Target, an HTH hxlR-type domain-containing protein: MKEIQHRSDCPIAYSLDYLGDKWIILILRDLIFTSKSSYGDFLSSGEKIATNILADRLKLLEANGFIKSSVSPEKKNKFIYNLTEKSIDLIPLIVELMIWGSKYDSYPIKEAVKKLEKDKEGTIREIREKLLQRLKSDAPAK

Starting nanobody (VHH), numbered sequentially rather than by an antibody scheme: QVQLQESGGGLVQAGGSLRLSCAASGSLRDVHVVGWYRQAPGKQREFVAISYLGIDAYAGSVKGRFTISRDNAKNTVYLQMNSLEPEDTAVYYCNVYKGRRHYWGQGTQVTVSA

Structure prediction before any mutation:
Amino acid sequence: MKEIQHRSDCPIAYSLDYLGDKWIILILRDLIFTSKSSYGDFLSSGEKIATNILADRLKLLEANGFIKSSVSPEKKNKFIYNLTEKSIDLIPLIVELMIWGSKYDSYPIKEAVKKLEKDKEGTIREIREKLLQRLKSDAPAK
Amino acid sequence: QVQLQESGGGLVQAGGSLRLSCAASGSLRDVHVVGWYRQAPGKQREFVAISYLGIDAYAGSVKGRFTISRDNAKNTVYLQMNSLEPEDTAVYYCNVYKGRRHYWGQGTQVTVSA
């Protein structure tokens, strides 16, 4: 697998070399906000990622320190993925994508967005805390 | 096409609790937006609670008393209602947003007596 080649010294351009792919962002969304942690979980997402694309994006995420894989404590033949600190630091960015997207799409999430706009830092802290609890419990299921 | 069926409504005294359930006919694993709305007689349907990707938001009148949750394995959305007041009397509707379409249940009546 090729390493990312950086096109310029602009920090936005650096970030886009990793995050400028919708599938990377959607996988991170699932890991941050849901209990999804396995290859099969990510395939079940409504955007219908193709299997070869998902496999490639998980490899890229792991090779660049965004996620780590391990064997599920519940199912010995099942791999799960967990976020690293590098990826947890992306929660505010993904929240801003949600805010922007809901502003320009007539989506029925305006009340959730109002909460974010009213107390974005508090809401991000809540999201981070929920995620950290899930990771510590290493709980595979609900 | 998603079909939704609410249950758990009924008559309860003020200060009591109820848990509403909303069973979905299909998988909720790819559904990011679920919610509860209510309509009292002579009023417009109003927002009660919404859950979007771990962000739960509530109408001010129910904040701290109601909790939205869901169980994807059971394809069910819940509304835990505590410290009920007569003003909470309404028909409660489950809502799911999927495929850029709203799906609504038939509603369940909640009546809170003084």

The site was largely helical, with a hydrophobic stretch formed by target F33, M98, A112, L116 and I127 and an adjoining loop from D105 to I109. Charged target residues lay around it, including R29, D41, E111, K115 and K130. The nanobody reached the helices mainly through CDR2 and the loop mainly through CDR3. Every structure and binding outcome here came from computation rather than experiment.

## Design 1: A57→L

A57→L in CDR2 left predicted affinity about level with the starting design. Alanine had rested against target E111, whereas leucine lay against A112 and K115. Binder I55 gained target F33 but lost L116, and binder D56 lost its backbone hydrogen bond to K115. These shifts may have cancelled out, and A57 stayed.

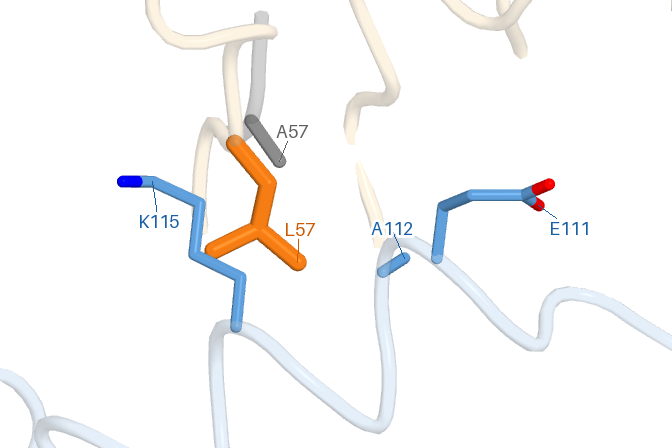
A57→L near target E111, A112 and K115, with the old side chain gray, the new one orange and target residues blue. Each close-up shows one of several predicted models, with close polar atoms joined by dashes; a bond that most other predictions lack is treated as absent in the text.

## Design 2: G54→Y + I55→T

G54→Y + I55→T in CDR2 ranked far worse than the starting design. G54 had made a backbone hydrogen bond to target K130, and I55 had nestled among M98, A112, L116, T123 and I127. The variant could not be placed reliably on the target. Crowding by tyrosine or lost hydrophobic packing could have been responsible, but this pair could not separate the two. Both were discarded.

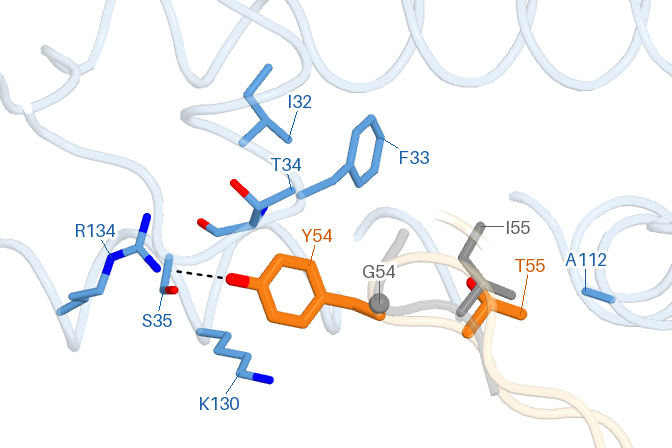
G54→Y + I55→T with target I32, F33, A112, K130 and R134.

## Design 3: K98→R

K98→R in CDR3 was predicted to boost binding. Neither lysine nor arginine touched the target consistently, so the contacts did not explain the gain. This became the working design.

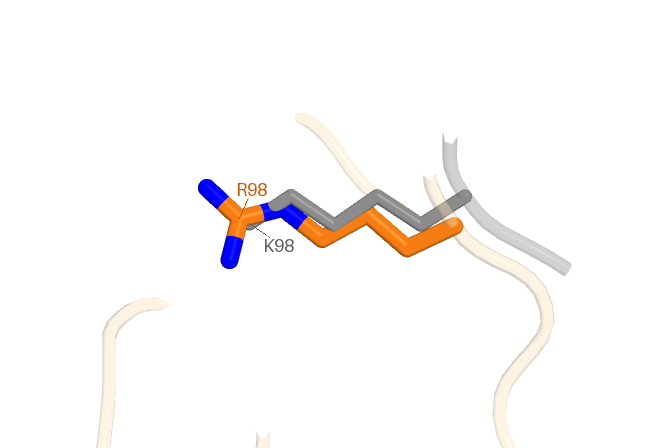
K98→R, with no target residue close enough to draw.

## Design 4: D30→E

With D30→E in CDR1, predicted affinity fell steeply. Aspartate had only grazed target S44, S45 and G46. The longer glutamate lay against S45 and G46 and hydrogen-bonded to the G46 backbone, while binder I55 lost touch with target T123. That loss hardly accounted for so large a fall, but added contacts were evidently no guarantee of improvement. D30 was retained.

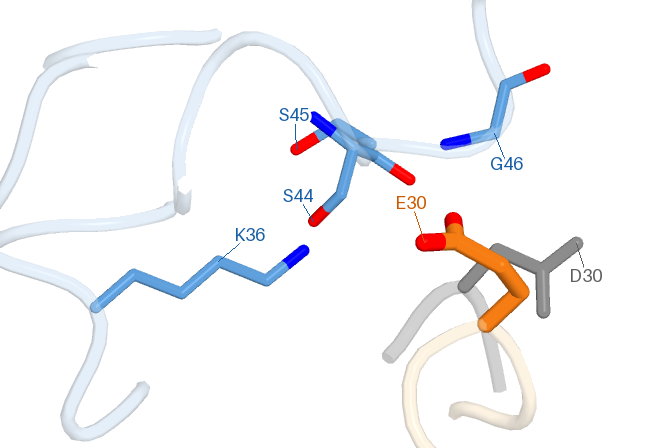
D30→E beside target K36, S44, S45 and G46.

## Design 5: Y52→F

Y52→F in CDR2 outperformed the working design in silico. Both rings sat against target M98, Y107, I109 and A112. The tyrosine hydroxyl had shown no hydrogen bond to the target, so removing it probably spared the cost of burying a polar group in nonpolar surroundings. F52 joined R98 in the working design.

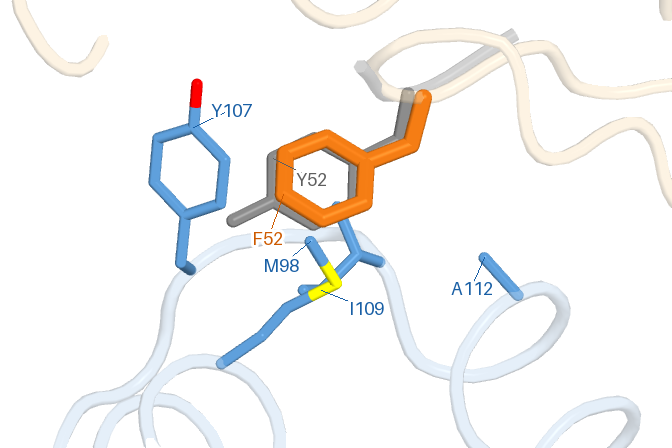
Y52→F among target M98, Y107, I109 and A112.

## Design 6: L53→R

L53→R in CDR2 was predicted to bind much more weakly. Arginine kept leucine's contacts with target R29, F33 and M98, but brought a positive charge close to that of target R29. The binder's own R29 also lost its backbone hydrogen bond to target K36. Repulsion and a charge on a hydrophobic patch were the likely costs, and L53 stayed.

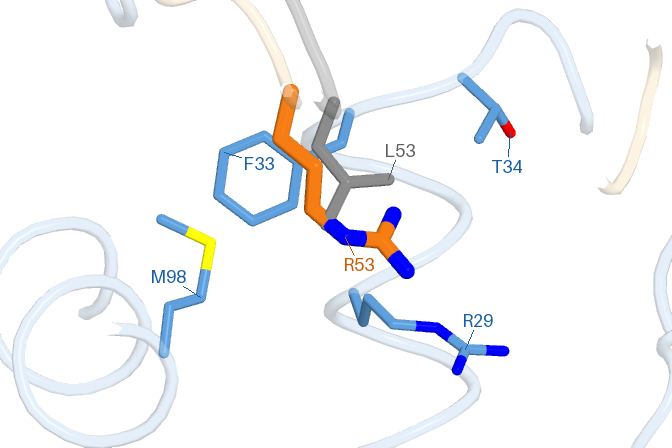
L53→R near target R29, F33, T34 and M98.

## Design 7: R29→S

R29→S in the binder's CDR1 ranked about the same as the working design. Serine gave up the salt bridge to target D41 but preserved the backbone hydrogen bond to K36. The bridge apparently added little, as is common when water competes for the charges. The mutation was not adopted.

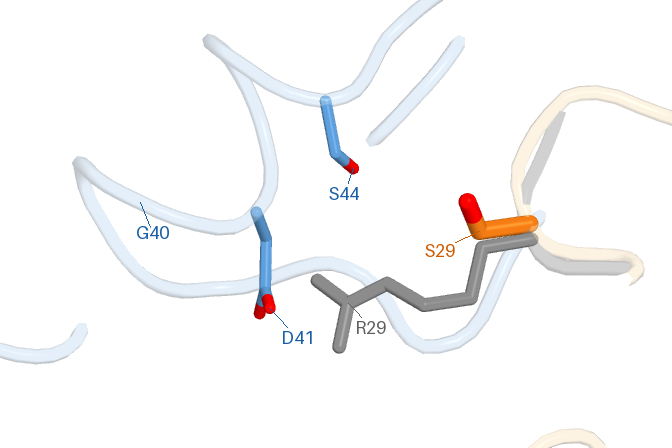
Binder R29→S near target G40, D41 and S44.

## Design 8: F52→Y + A57→D

F52→Y + A57→D in CDR2 underperformed by a wide margin in silico. The restored tyrosine kept target M98 and A112 but exchanged Y107 and I109 for V113. Alanine had contacted target E111 and K115, while aspartate only brushed K114 and K115.

Binder I50 gained target E111 and A112, and binder Y97 gained I109. However, V33 lost target Y107, I55 lost A112, and D56 lost a salt bridge to K130. Design 5 had already favored phenylalanine, and an acid near E111 may have added to the penalty, though A57→D was not tested alone. Neither mutation was kept.

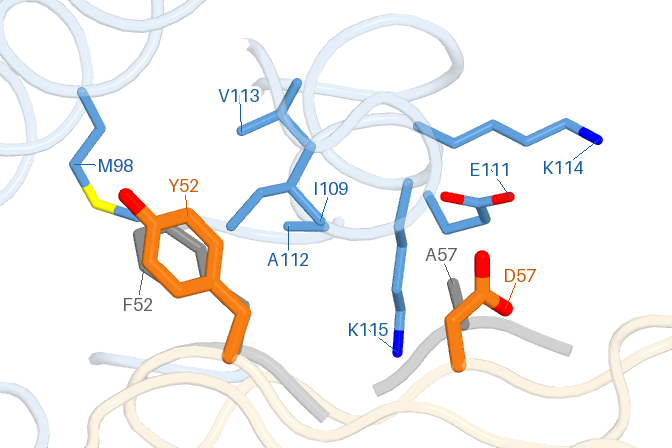
F52→Y + A57→D with target M98, I109, E111, A112, V113, K114 and K115.

## Design 9: R100→Y

R100→Y in CDR3 was predicted to diminish binding. Arginine had formed a salt bridge with target D105, and tyrosine found no lasting contact to replace it. Unlike the bridge to D41, this charge pair appeared to matter, and R100 remained.

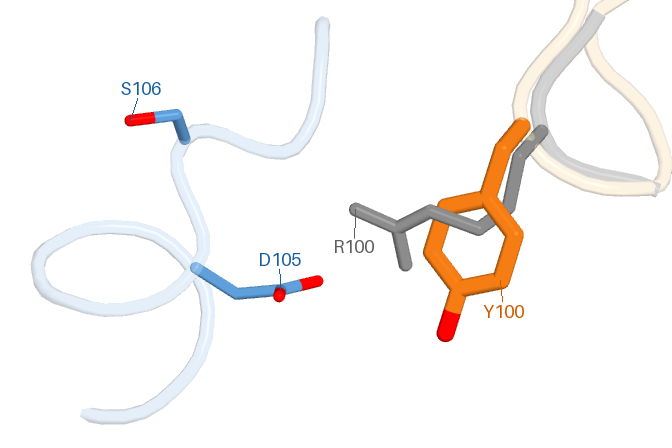
R100→Y beside target D105 and S106.

## Design 10: D56→E

D56→E in CDR2 made little difference to predicted affinity. Both acids formed a backbone hydrogen bond to target K115 and a salt bridge with K130, although neighboring binder I55 lost A112 and L116. The flexible K130 side chain could presumably meet an acid of either length. The working design kept D56.

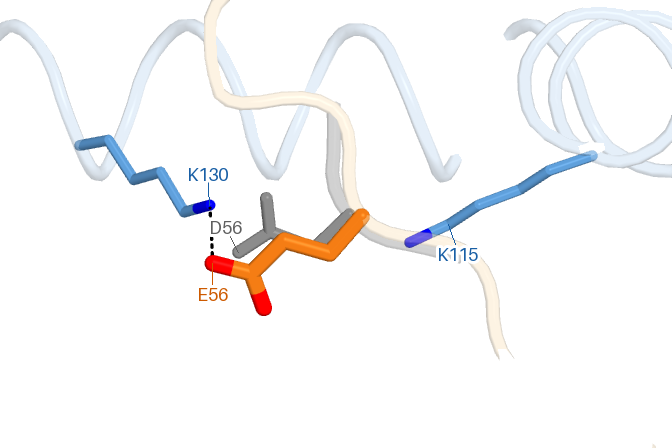
D56→E with target K115 and K130.

## Design 11: L53→W

L53→W ranked worse than the working design. Tryptophan added target T34 to leucine's contacts with R29, F33 and M98, and binder I55 gained K115. Meanwhile, binder R29 lost its backbone hydrogen bond to target K36, V33 lost Y107, and F52 lost I109. Both larger replacements for L53 had now broken the K36 bond, suggesting that bulk here disturbed the neighboring loops. Leucine was retained.

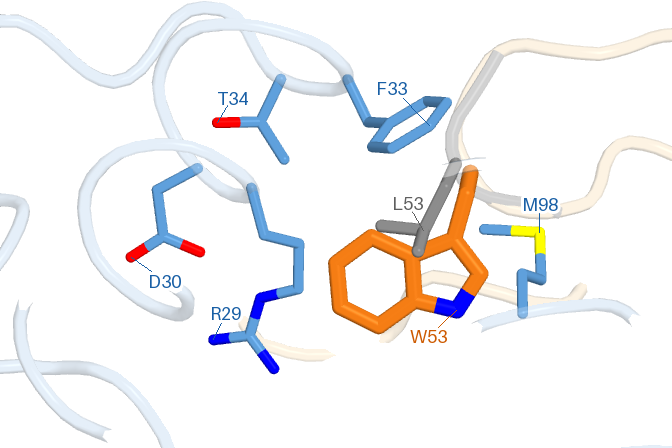
L53→W near target R29, D30, F33, T34 and M98.

## Design 12: I55→T

I55→T on its own ranked far worse. Isoleucine had filled the space among target M98, A112, L116, T123 and I127, and with threonine no dependable binding arrangement emerged. A smaller, polar side chain probably could not anchor CDR2 in this mostly hydrophobic pocket. This mutation was enough to reproduce the outcome of design 2, leaving the effect of G54→Y unknown. I55 stayed.

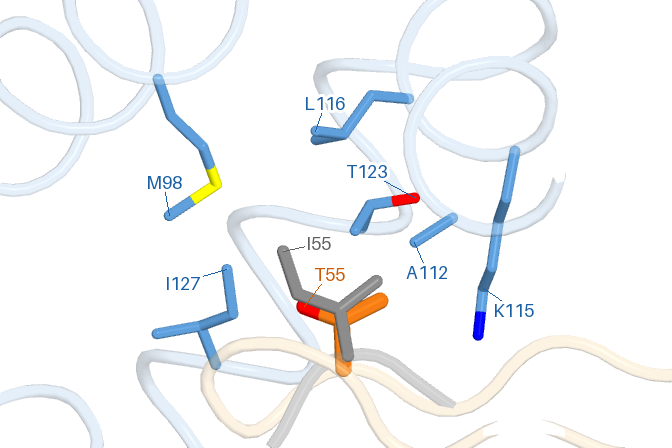
I55→T laid onto the earlier design's pose, among target M98, A112, K115, L116, T123 and I127.

## Design 13: I50→L + G54→M

Predicted affinity rose with I50→L + G54→M in CDR2. Isoleucine had only skimmed target P108, I109, E111 and A112, whereas leucine settled against E111 and A112. Methionine preserved glycine's backbone hydrogen bond to target K130 and added packing against F33, K130 and L131. Both plausibly improved the nonpolar fit, but neither was tested alone, so the gain belonged to the pair. Both entered the working design.

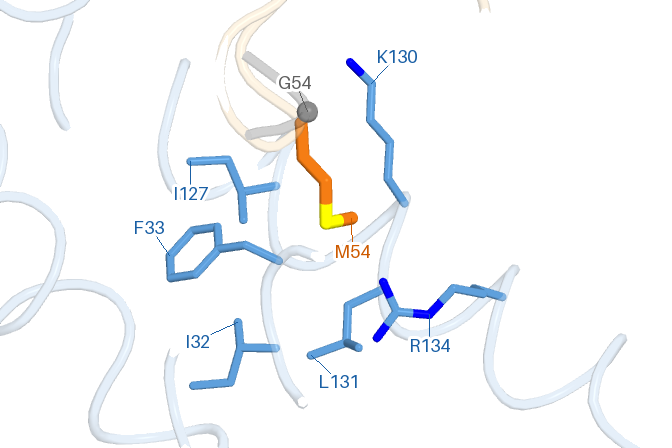
G54→M near target I32, F33, I127, K130, L131 and R134.

## Design 14: G99→R

The ranking was essentially unchanged by G99→R in CDR3. Glycine had made no persistent target contact, and arginine only brought its charge near the positive target K48. Any repulsion seemed too weak to matter, and the mutation was left out.

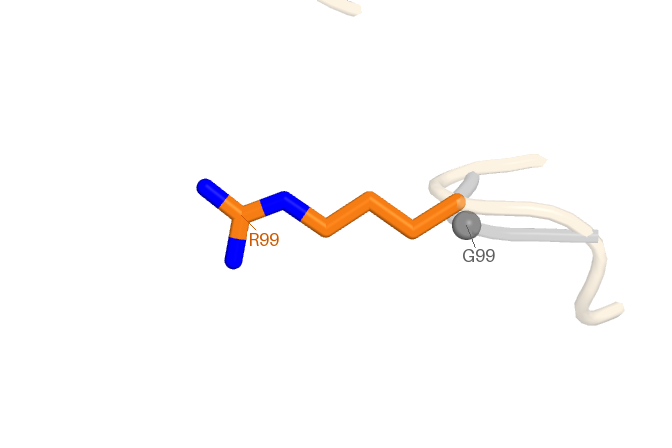
G99→R, with no target residue within drawing range.

## Design 15: H32→Y

H32→Y in CDR1 performed on a par with the working design in silico. Histidine had leaned on target R29. Tyrosine kept that contact and added hydrogen bonds to R29, E47 and the G46 backbone, while binder R29 gained contact with target S44. The new bonds may merely have replaced bonds to water. H32 was kept.

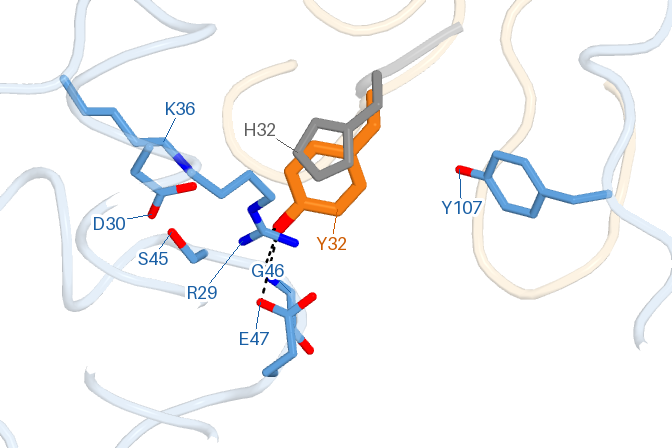
H32→Y near target R29, G46 and E47.

## Final design and target preferences

The best design overall was design 13: QVQLQESGGGLVQAGGSLRLSCAASGSLRDVHVVGWYRQAPGKQREFVALSFLMIDAYAGSVKGRFTISRDNAKNTVYLQMNSLEPEDTAVYYCNVYRGRRHYWGQGTQVTVSA

It carried I50→L + Y52→F + G54→M + K98→R and ranked far better than the starting nanobody, with a confidently predicted interface.

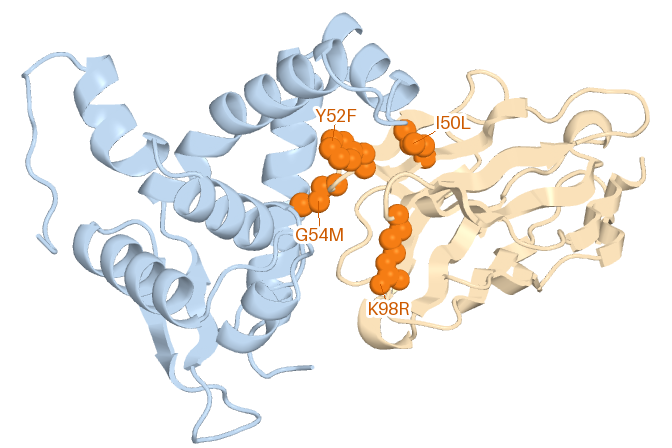
The final complex, with the target pale blue, the binder pale orange and side chains that differ from the start as orange spheres.

The predictions favored a hydrophobic CDR2 at the heart of the interface. Binder position 55 needed a nonpolar side chain such as isoleucine against target A112, L116, T123 and I127. Position 52 did best with phenylalanine against M98, Y107, I109 and A112, and position 53 with leucine against R29, F33 and M98. Binder L50 and M54 together extended the packing to target E111 and A112 on one side and F33 and L131 on the other.

Around this core, the predictions supported binder R100 opposite target D105, accepted either acid at 56 near K130, and preferred arginine at 98 for no visible reason. Binder V33, Y97 and H102 covered the target's Y107 to I109 segment, and framework F47 met E111, but none was varied.

The changes predicted to be worth avoiding were threonine at binder 55, positive charge or extra bulk at 53, a hydroxyl on the ring at 52, glutamate at 30, loss of R100 and possibly an acid at 57. Additional hydrogen bonds from CDR1 brought no predicted benefit.